# Editing an antibody Fv against a bacterial bAvd-like protein

The starting design is an antibody Fv modelled against helices and a connecting loop of a bacterial bAvd-like domain-containing protein. The structures are predictions, and every effect on binding is judged from the computed interface, not measured.

Target: MGAEQYPIIEKWQDIQNWMLDTVEKFPKSTRFTIGTRLINIVLDVTEKLIEAIYTKNRTHILVQVNIYIEKLRIFNRLCLRRQYYTLKQYEYISTELQTFGSMLGGWLKAEGKK

Starting design, numbered sequentially along each chain: VH: QVQLQESGPGLVKPSETLSLTCTVSGFSVSKNILHWVRQAPGKGLEWLGVIDNFGFRIYNTPFTSRLTISVDTSKNQFSLKLSSVTAADTAVYYCARQIGLTLLHWGQGTLVTVSS VL: EIVLTQSPDFQSVTPKEKVTITCRASQSVDDDLHWYQQKPDQSPKLLIKHASTLQSGIPSRFSGSGSGTDFTLTINSLEAEDAATYYCQQNYYEPLTFGQGTKLEIK

In silico complex, binder last:
């Protein structure tokens, strides 16, 4: 059974694809600085979600994902203020991260009941 | 049934802090993007700032040092504080809810007069 | 910041006439330009979103057009109730900015 069958993974793949497309359009110098940092965080989250699916005691992995999500929120505000994002782009990714965060919070709650 | 309503003192003395509260119903302040906009008498609309659904604040540049926007989720309210006011801060103050990319839901506005 | 300049500032109009209000942005805002109506002693009301999309509940006599830097609000057959001040607003980049307003009065 593949990791892509989990709703939280499907949601994250949409976010990941959007981020890859959006950073591709950054100014060249920005793409190689803040853009690289954003993509690395996004891919690290993908890897951590896969690890969490195949790990028995996964709470610590999911807490780390929360930390990455908070880092993304801060960098997304920087991108808005620097005009690397339009307000439309900022609102979209902020809403998507909120939805993902709710899914992650539900998973963490379920883990605490084990 | 979405409603926003501004409240606060109508008169504030120069150099003091203007404090307003927007009480909302029909939605949660913690899950919405919420703005403050003002309008000096006989003048146009001026955007003051926004608080997003993660609690990050963005303030219009002239107000960065004087403006604070905050939320109280337990009371379903968000608020404005503007310090060191002058007569130039006399205005009708509106709270507004962003839907999509636009300010769709507005409060009725409250006049704040800055005068000795 | 993006400056929005409306024209005209004021217009006295006769019912049933076609009214055109323009908004020019200091840089491209794509289609992230919106129109609001404000009647005396009322809060602003969204009319047109994304340059040309009519907000639900707004009469079809209102229309918007344009993209980039040049935008137009049109009222095809003015009604007495359309006496108000009209504002364009952009949210392409922060800070959000409004045009200075166009006041329409009925003759």
């Amino acid at each position: 059974m593949g990791a892509e069958q989990y709703p939280i993974i499907e949601k994250w793949q949409d976010i990941q694809n959007w981020m890859l497309d959006t950073v591709e359009k950054f100014p060249k110098s920005t793409r190689f600085t803040i853009g690289t940092r954003l993509i690395n965080i996004v891919l690290d989250v993908t890897e951590k979600l896969i690890e969490a699916i195949y790990t028995k005691n996964r709470t610590h992995i999911l807490v780390q994902v929360n930390i990455y999500i908070e880092k993304l929120r801060i960098f997304n505000r920087l991108c808005l203020r620097r005009q690397y994002y339009t307000l439309k782009q900022y609102e979209y990714i902020s809403t998507e991260l909120q939805t993902f965060g709710s899914m992650l919070g539900g998973w963490l709650k379920a883990e605490g009941k084990k | 049934q979405v409603q926003l309503q501004e409240s606060g003192p109508g008169l504030v003395k120069p150099s003091e802090t203007l404090s307003l509260t927007c009480t909302v119903s029909g939605f949660s302040v913690s899950k919405n993007i919420l703005h403050w906009v003002r309008q000096a008498p006989g003048k146009g609309l001026e955007w003051l700032g926004v608080i997003d659904n993660f609690g990050f604040r963005i303030y219009n540049t002239p107000f960065t040092s004087r403006l604070t926007i905050s939320v109280d989720t337990s009371k379903n309210q968000f608020s404005l504080k503007l310090s060191s006011v002058t007569a130039a801060d006399t205005a009708v103050y509106y709270c507004a809810r962003q839907i999509g990319l636009t300010l769709l839901h507005w409060g009725q506005g409250t006049l704040v007069t800055v005068s000795s | 910041e993006i400056v929005l300049t409306q024209s005209p500032d004021f217009q006295s109009v006769t019912p049933k006439e076609k009214v055109t209000i323009t908004c020019r942005a200091s840089q491209s805002v794509d289609d992230d330009l919106h129109w609001y109506q404000q009647k005396p002693d009322q809060s602003p009301k969204l009319l047109i979103k994304h340059a040309s999309t009519l907000q639900s509940g707004i009469p079809s006599r209102f229309s918007g057009s344009g993209s980039g830097t040049d935008f137009t609000l049109t009222i095809n057959s003015l009604e007495a109730e359309d006496a108000a001040t009209y504002y364009c607003q952009q949210n392409y980049y922060e800070p959000l900015t409004f045009g200075q307003g166009t006041k329409l009065e009925i003759k």

In CDR-H2, VH Asp52 and Asn53 hydrogen-bond to target Tyr90 and Gln98, respectively. VH Phe54 rests on target Arg73, Ser94 and Gln98, and VH Phe56 on target Arg77. In CDR-H3, VH Leu101 lies against target Lys88 and Glu91.

In CDR-L1, VL Asp31 and Asp32 form salt bridges with target Lys88. In CDR-L3, VL Tyr92, Tyr93 and Glu94 cover target Gln83, Thr86 and Leu87.

## VL Tyr92 to Arg

What happens when arginine replaces this CDR-L3 tyrosine?

The edit is predicted to diminish binding. Tyrosine rests on target Thr86 and shares a backbone hydrogen bond with target Leu87. The arginine cannot be placed reliably, so the cause is unclear.

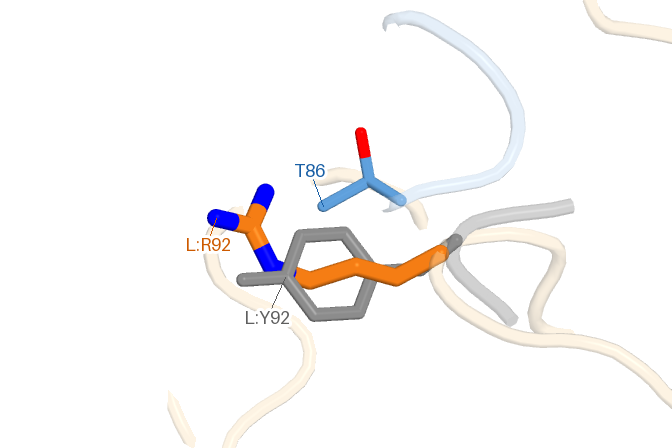
VL Tyr92 to Arg beside target Thr86, with the old side chain gray, the new one orange and the target blue. Dashes in these pictures mark polar contacts in a single prediction; the text follows the consensus of the predictions, so the two can differ.

## VL Asp32 to Leu and VL Glu94 to Arg

How does replacing these acids in CDR-L1 and CDR-L3 fare?

The calculation strongly disfavors it. Neither new residue has a dependable modelled position. Leucine cannot keep the aspartate's salt bridge to target Lys88, and arginine reverses the charge beside target Leu87, so either could contribute.

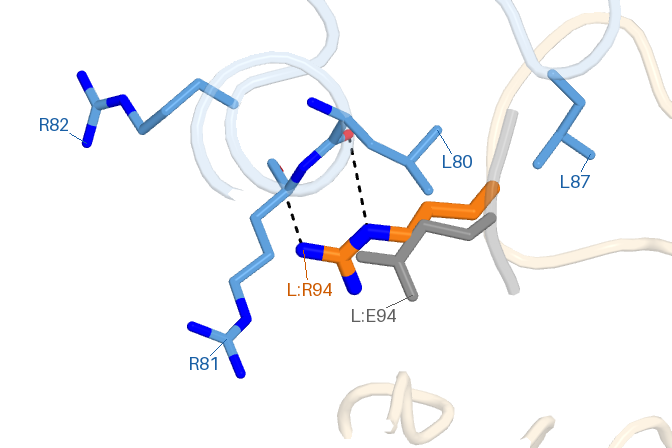
VL Glu94 to Arg with target Leu80, Arg81, Arg82 and Leu87.

## VL Glu94 to Tyr

What if that glutamate becomes tyrosine?

The predicted gain is large, making this the best design so far. Glutamate lay against target Leu87, whereas tyrosine covers both Leu80 and Leu87 and adds a backbone hydrogen bond to target Gln83. A ring probably suits this nonpolar patch better than a charge.

Elsewhere, VH Arg57 gains a backbone hydrogen bond to target Arg81, VH Ile58 meets target Leu80, and VL Tyr93 bonds to the target Gln83 backbone. VH Asp52 releases target Tyr90, and VH Phe54 leaves target Ser94.

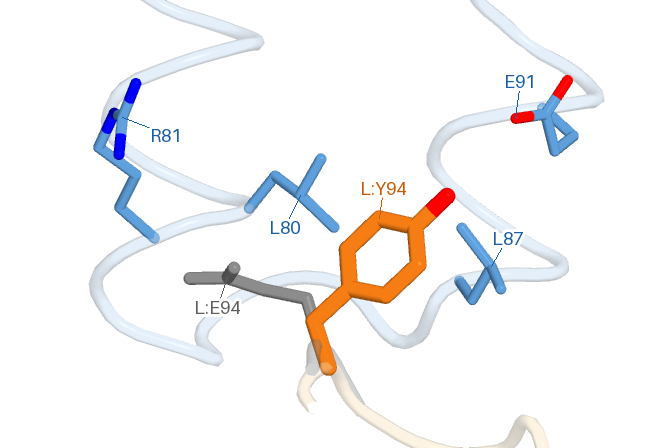
VL Glu94 to Tyr with target Leu80, Arg81, Leu87 and Glu91.

## VH Phe54 to Ile and VL Tyr93 to Asn

What comes of exchanging these rings for smaller side chains?

A large predicted loss follows. VH position 54 only grazes target Arg73 and Arg77 either way, and loses its faint contact with Gln98. VL Asn93 stays against target Gln83 but gives up the hydrogen bond there and the packing on Thr86. That suggests the VL edit matters more, though neither is isolated.

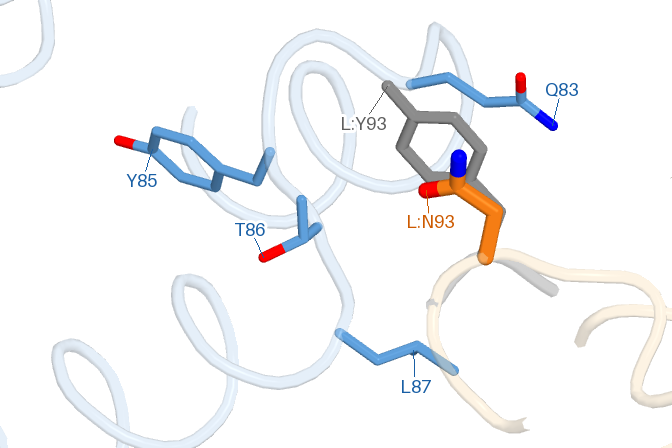
VL Tyr93 to Asn with target Gln83, Tyr85, Thr86 and Leu87.

## VH Phe56 to Leu

How does leucine compare at this CDR-H2 position?

Predicted binding is about the same, and phenylalanine stays. Leucine still lies on target Arg77 and trades Arg81 for Tyr90, while VH Ile58 loses target Leu80. The ring itself appears dispensable.

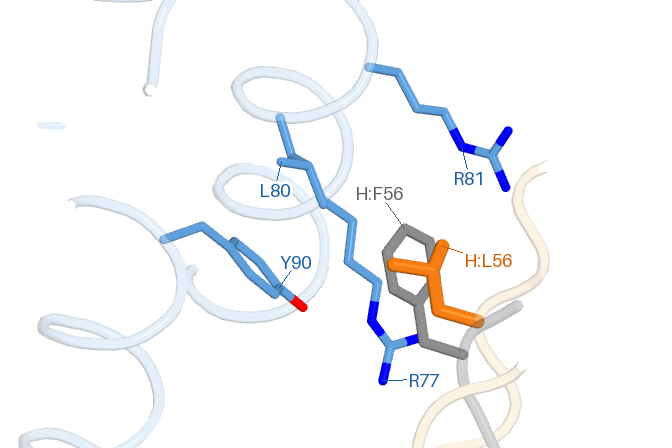
VH Phe56 to Leu with target Arg77, Leu80, Arg81 and Tyr90.

## VH Phe54 to Ser and VH Phe56 to Gln

What if both CDR-H2 phenylalanines turn polar?

The calculation has no clear preference, so neither edit is kept. Serine hydrogen-bonds to target Arg77, which the old ring only brushed. Glutamine remains against Arg77 and replaces packing on target Arg81 with a hydrogen bond. Polar contacts may offset the lost nonpolar surface.

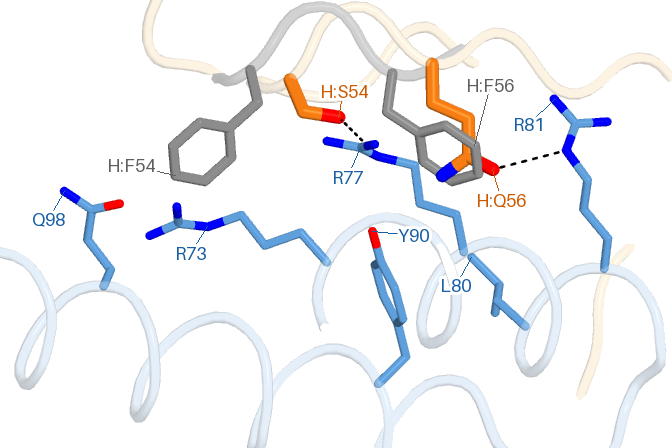
VH Phe54 to Ser and Phe56 to Gln near target Arg73, Arg77 and Arg81.

## VH Ile33 to Asn and VH Asn53 to Arg

What do an amide in CDR-H1 and a positive charge in CDR-H2 do?

Together they are predicted to boost binding, and both carry forward. VH Asn33 hydrogen-bonds to target Glu91, which isoleucine scarcely reached. VH Asn53 had no stable partner in the best design so far, whereas arginine forms a salt bridge with target Glu91 and a hydrogen bond with Thr95. VH Phe54 also gains a backbone bond to target Arg77. Giving the glutamate polar partners plausibly helps.

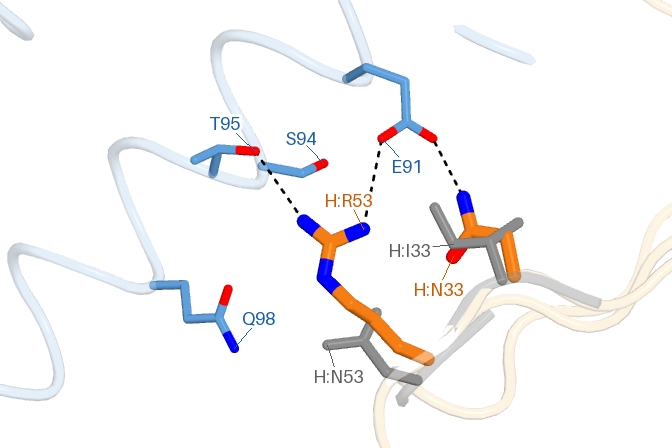
VH Ile33 to Asn and Asn53 to Arg with target Glu91, Ser94, Thr95 and Gln98.

## VL Tyr92 to His and VL Tyr94 to His

How do histidines compare with these CDR-L3 tyrosines?

Computed binding holds level, and the tyrosines remain. The smaller rings preserve the packing on target Thr86, Leu80 and Leu87, and both positions keep their backbone hydrogen bonds, which may explain the tie. Neighboring VL Tyr93 does lose its bond to target Gln83.

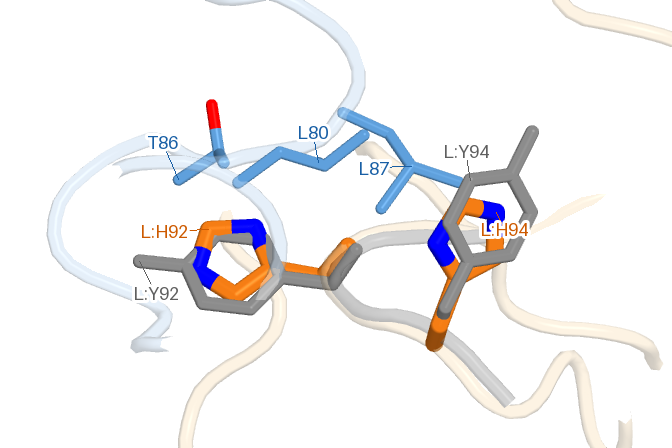
VL Tyr92 to His and Tyr94 to His with target Leu80, Thr86 and Leu87.

## VH Arg57 to Lys and VL Tyr93 to Arg

What is the effect of lysine in CDR-H2 with arginine in CDR-L3?

This variant is disfavored by the calculation. Lysine retains the backbone bond to target Arg81. VL Arg93 keeps the contacts with target Gln83 and adds a bond to the Tyr85 backbone, but no longer covers Thr86. The lost packing may outweigh the new bond, although either edit could be responsible.

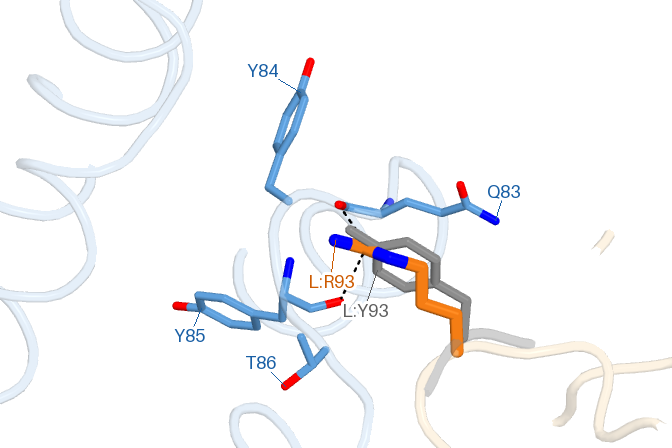
VL Tyr93 to Arg with target Gln83, Tyr84, Tyr85 and Thr86.

## VL Asn91 to Asp and VL Tyr93 to Phe

What if CDR-L3 takes on an acid and sheds a hydroxyl?

Little changes in predicted binding, and the edits are set aside. Aspartate, like asparagine, only skims target Leu87. Phenylalanine loses the hydrogen bond to target Gln83 but still covers Gln83 and Thr86, suggesting that the ring matters more than its hydroxyl.

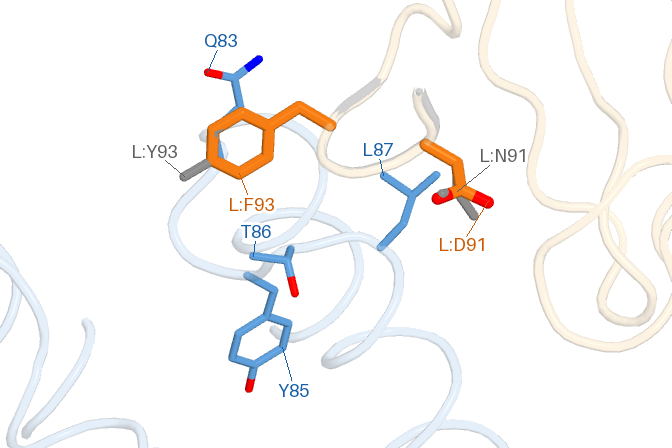
VL Asn91 to Asp and Tyr93 to Phe with target Gln83, Thr86 and Leu87.

## VL Tyr92 to Pro

How does proline fare within CDR-L3?

It is predicted to diminish binding sharply. The backbone bond with target Leu87 survives, but packing on Thr86 disappears, as does the bond from VL Tyr93 to target Gln83. A new bond from VH Arg53 to target Gln98 does not compensate. Proline's rigidity may also strain the loop.

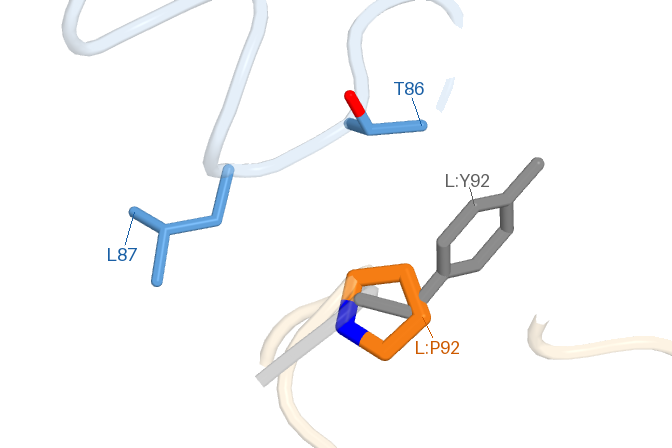
VL Tyr92 to Pro with target Thr86 and Leu87.

## VH Phe56 to Tyr and VL Tyr92 to Lys

What follows from a hydroxyl in CDR-H2 and lysine in CDR-L3?

The calculation rates the variant about even, so it is not adopted. VH Tyr56 adds a hydrogen bond to target Arg81 but leaves Leu80, while VH Phe54 and VL Tyr93 lose their hydrogen bonds. VL Lys92 preserves tyrosine's contacts with target Thr86 and Leu87, so charge alone seems unlikely to explain the earlier arginine result.

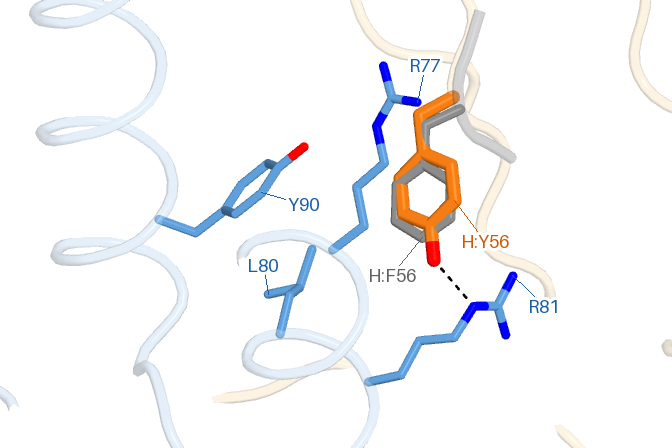
VH Phe56 to Tyr with target Arg77, Leu80, Arg81 and Tyr90.

## VH Asn33 to Thr and VH Ile58 to Tyr

What about threonine in CDR-H1 with tyrosine in CDR-H2?

The pair is favored by the calculation and becomes the best design so far. Threonine gives up the hydrogen bond to target Glu91. Tyrosine lies against target Arg81, whereas isoleucine met Leu80, and VH Phe54 gains contact with target Thr95. Rings pack well against arginine, which may help here, but the edits' effects cannot be separated.

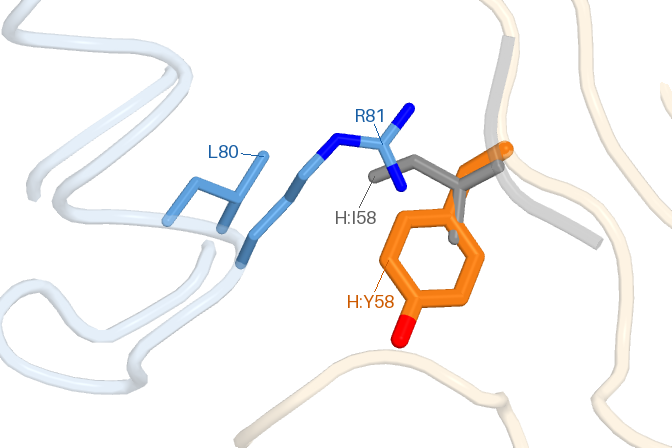
VH Ile58 to Tyr with target Leu80 and Arg81.

## VL Tyr93 to Thr

How does a short, branched side chain do here?

The result is a predicted loss. Tyrosine covers target Gln83 and Thr86 and bonds to the Gln83 backbone, while threonine merely grazes Gln83 and Leu87. It probably lacks the necessary reach.

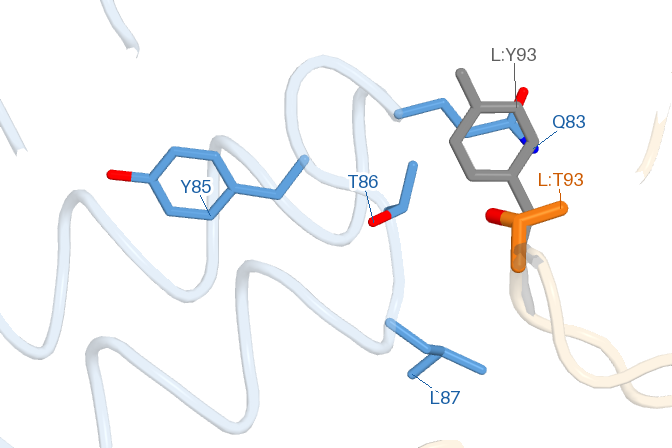
VL Tyr93 to Thr with target Gln83, Tyr85, Thr86 and Leu87.

## VH Gly55 to Tyr and VL Asn91 to Leu

What if these lightly engaged CDR-H2 and CDR-L3 positions become more hydrophobic?

The edits are predicted to diminish binding. Glycine brushed target Arg77, but tyrosine finds no lasting partner. VL Leu91 firms up a faint contact with target Leu87, VH Leu101 shifts from target Glu91 to Leu87, and VH Phe54 leaves target Thr95. Losing glycine's flexibility is one possible cause.

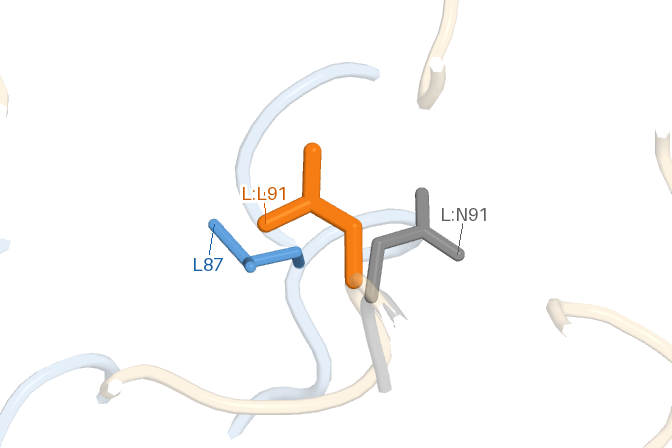
VL Asn91 to Leu with target Leu87.

## VL Asn91 to Phe and VL Tyr94 to Ile

How does CDR-L3 respond to these nonpolar replacements?

Predicted binding is essentially unchanged, and neither is retained. Phenylalanine settles against target Leu87, which asparagine only skimmed. Isoleucine covers target Leu80 and Leu87 as tyrosine does, and restores a backbone bond to Gln83 that had lapsed. VH Leu101 also reaches target Leu87, and VL Tyr93 target Tyr85. Extra contacts need not bring a predicted gain.

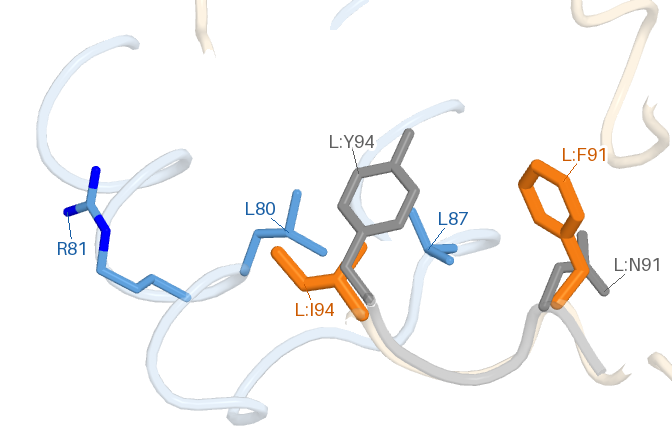
VL Asn91 to Phe and Tyr94 to Ile with target Leu80, Arg81 and Leu87.

## What the predictions favor

The best design overall combines VH Ile33 to Thr, VH Asn53 to Arg, VH Ile58 to Tyr and VL Glu94 to Tyr. Its interface is modelled with confidence, and its predicted gain over the start is large.

Final design: VH: QVQLQESGPGLVKPSETLSLTCTVSGFSVSKNTLHWVRQAPGKGLEWLGVIDRFGFRYYNTPFTSRLTISVDTSKNQFSLKLSSVTAADTAVYYCARQIGLTLLHWGQGTLVTVSS VL: EIVLTQSPDFQSVTPKEKVTITCRASQSVDDDLHWYQQKPDQSPKLLIKHASTLQSGIPSRFSGSGSGTDFTLTINSLEAEDAATYYCQQNYYYPLTFGQGTKLEIK

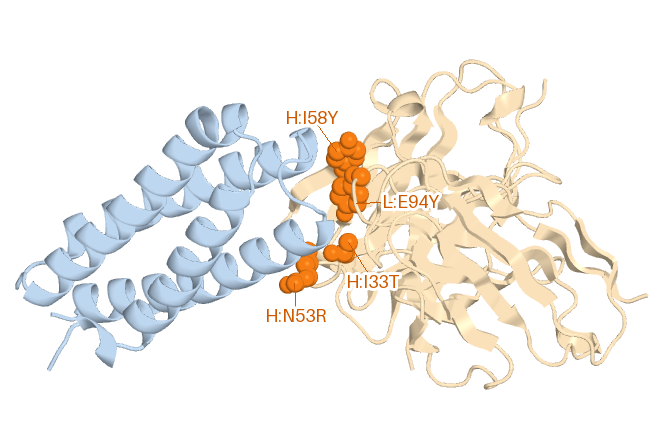
The final complex, with the target pale blue, the binder pale orange and side chains that differ from the start as orange spheres.

The clearest preference is for an uncharged side chain at VL 94 covering target Leu80 and Leu87: tyrosine, with histidine and isoleucine comparable in paired edits. The predictions also favor a ring at VL 93 spanning target Gln83 and Thr86, and a VL 92 residue that rests on Thr86 while bonding to the Leu87 backbone.

In VH, the favored variants place Arg53 against target Glu91 and Thr95, and Tyr58 against target Arg81, though each arrived with another edit. VH 54 and 56 tolerate some smaller or polar replacements. The final interface also retains VL Asp31 and Asp32 at target Lys88, VH Asp52 at target Tyr90, and VH Leu101 at target Lys88 and Glu91.

The predictions argue against proline or arginine at VL 92 and threonine at VL 93. Less certainly, since the evidence comes from paired edits, they discourage asparagine or arginine at VL 93, arginine at VL 94, and replacing VL Asp32 or VH Gly55.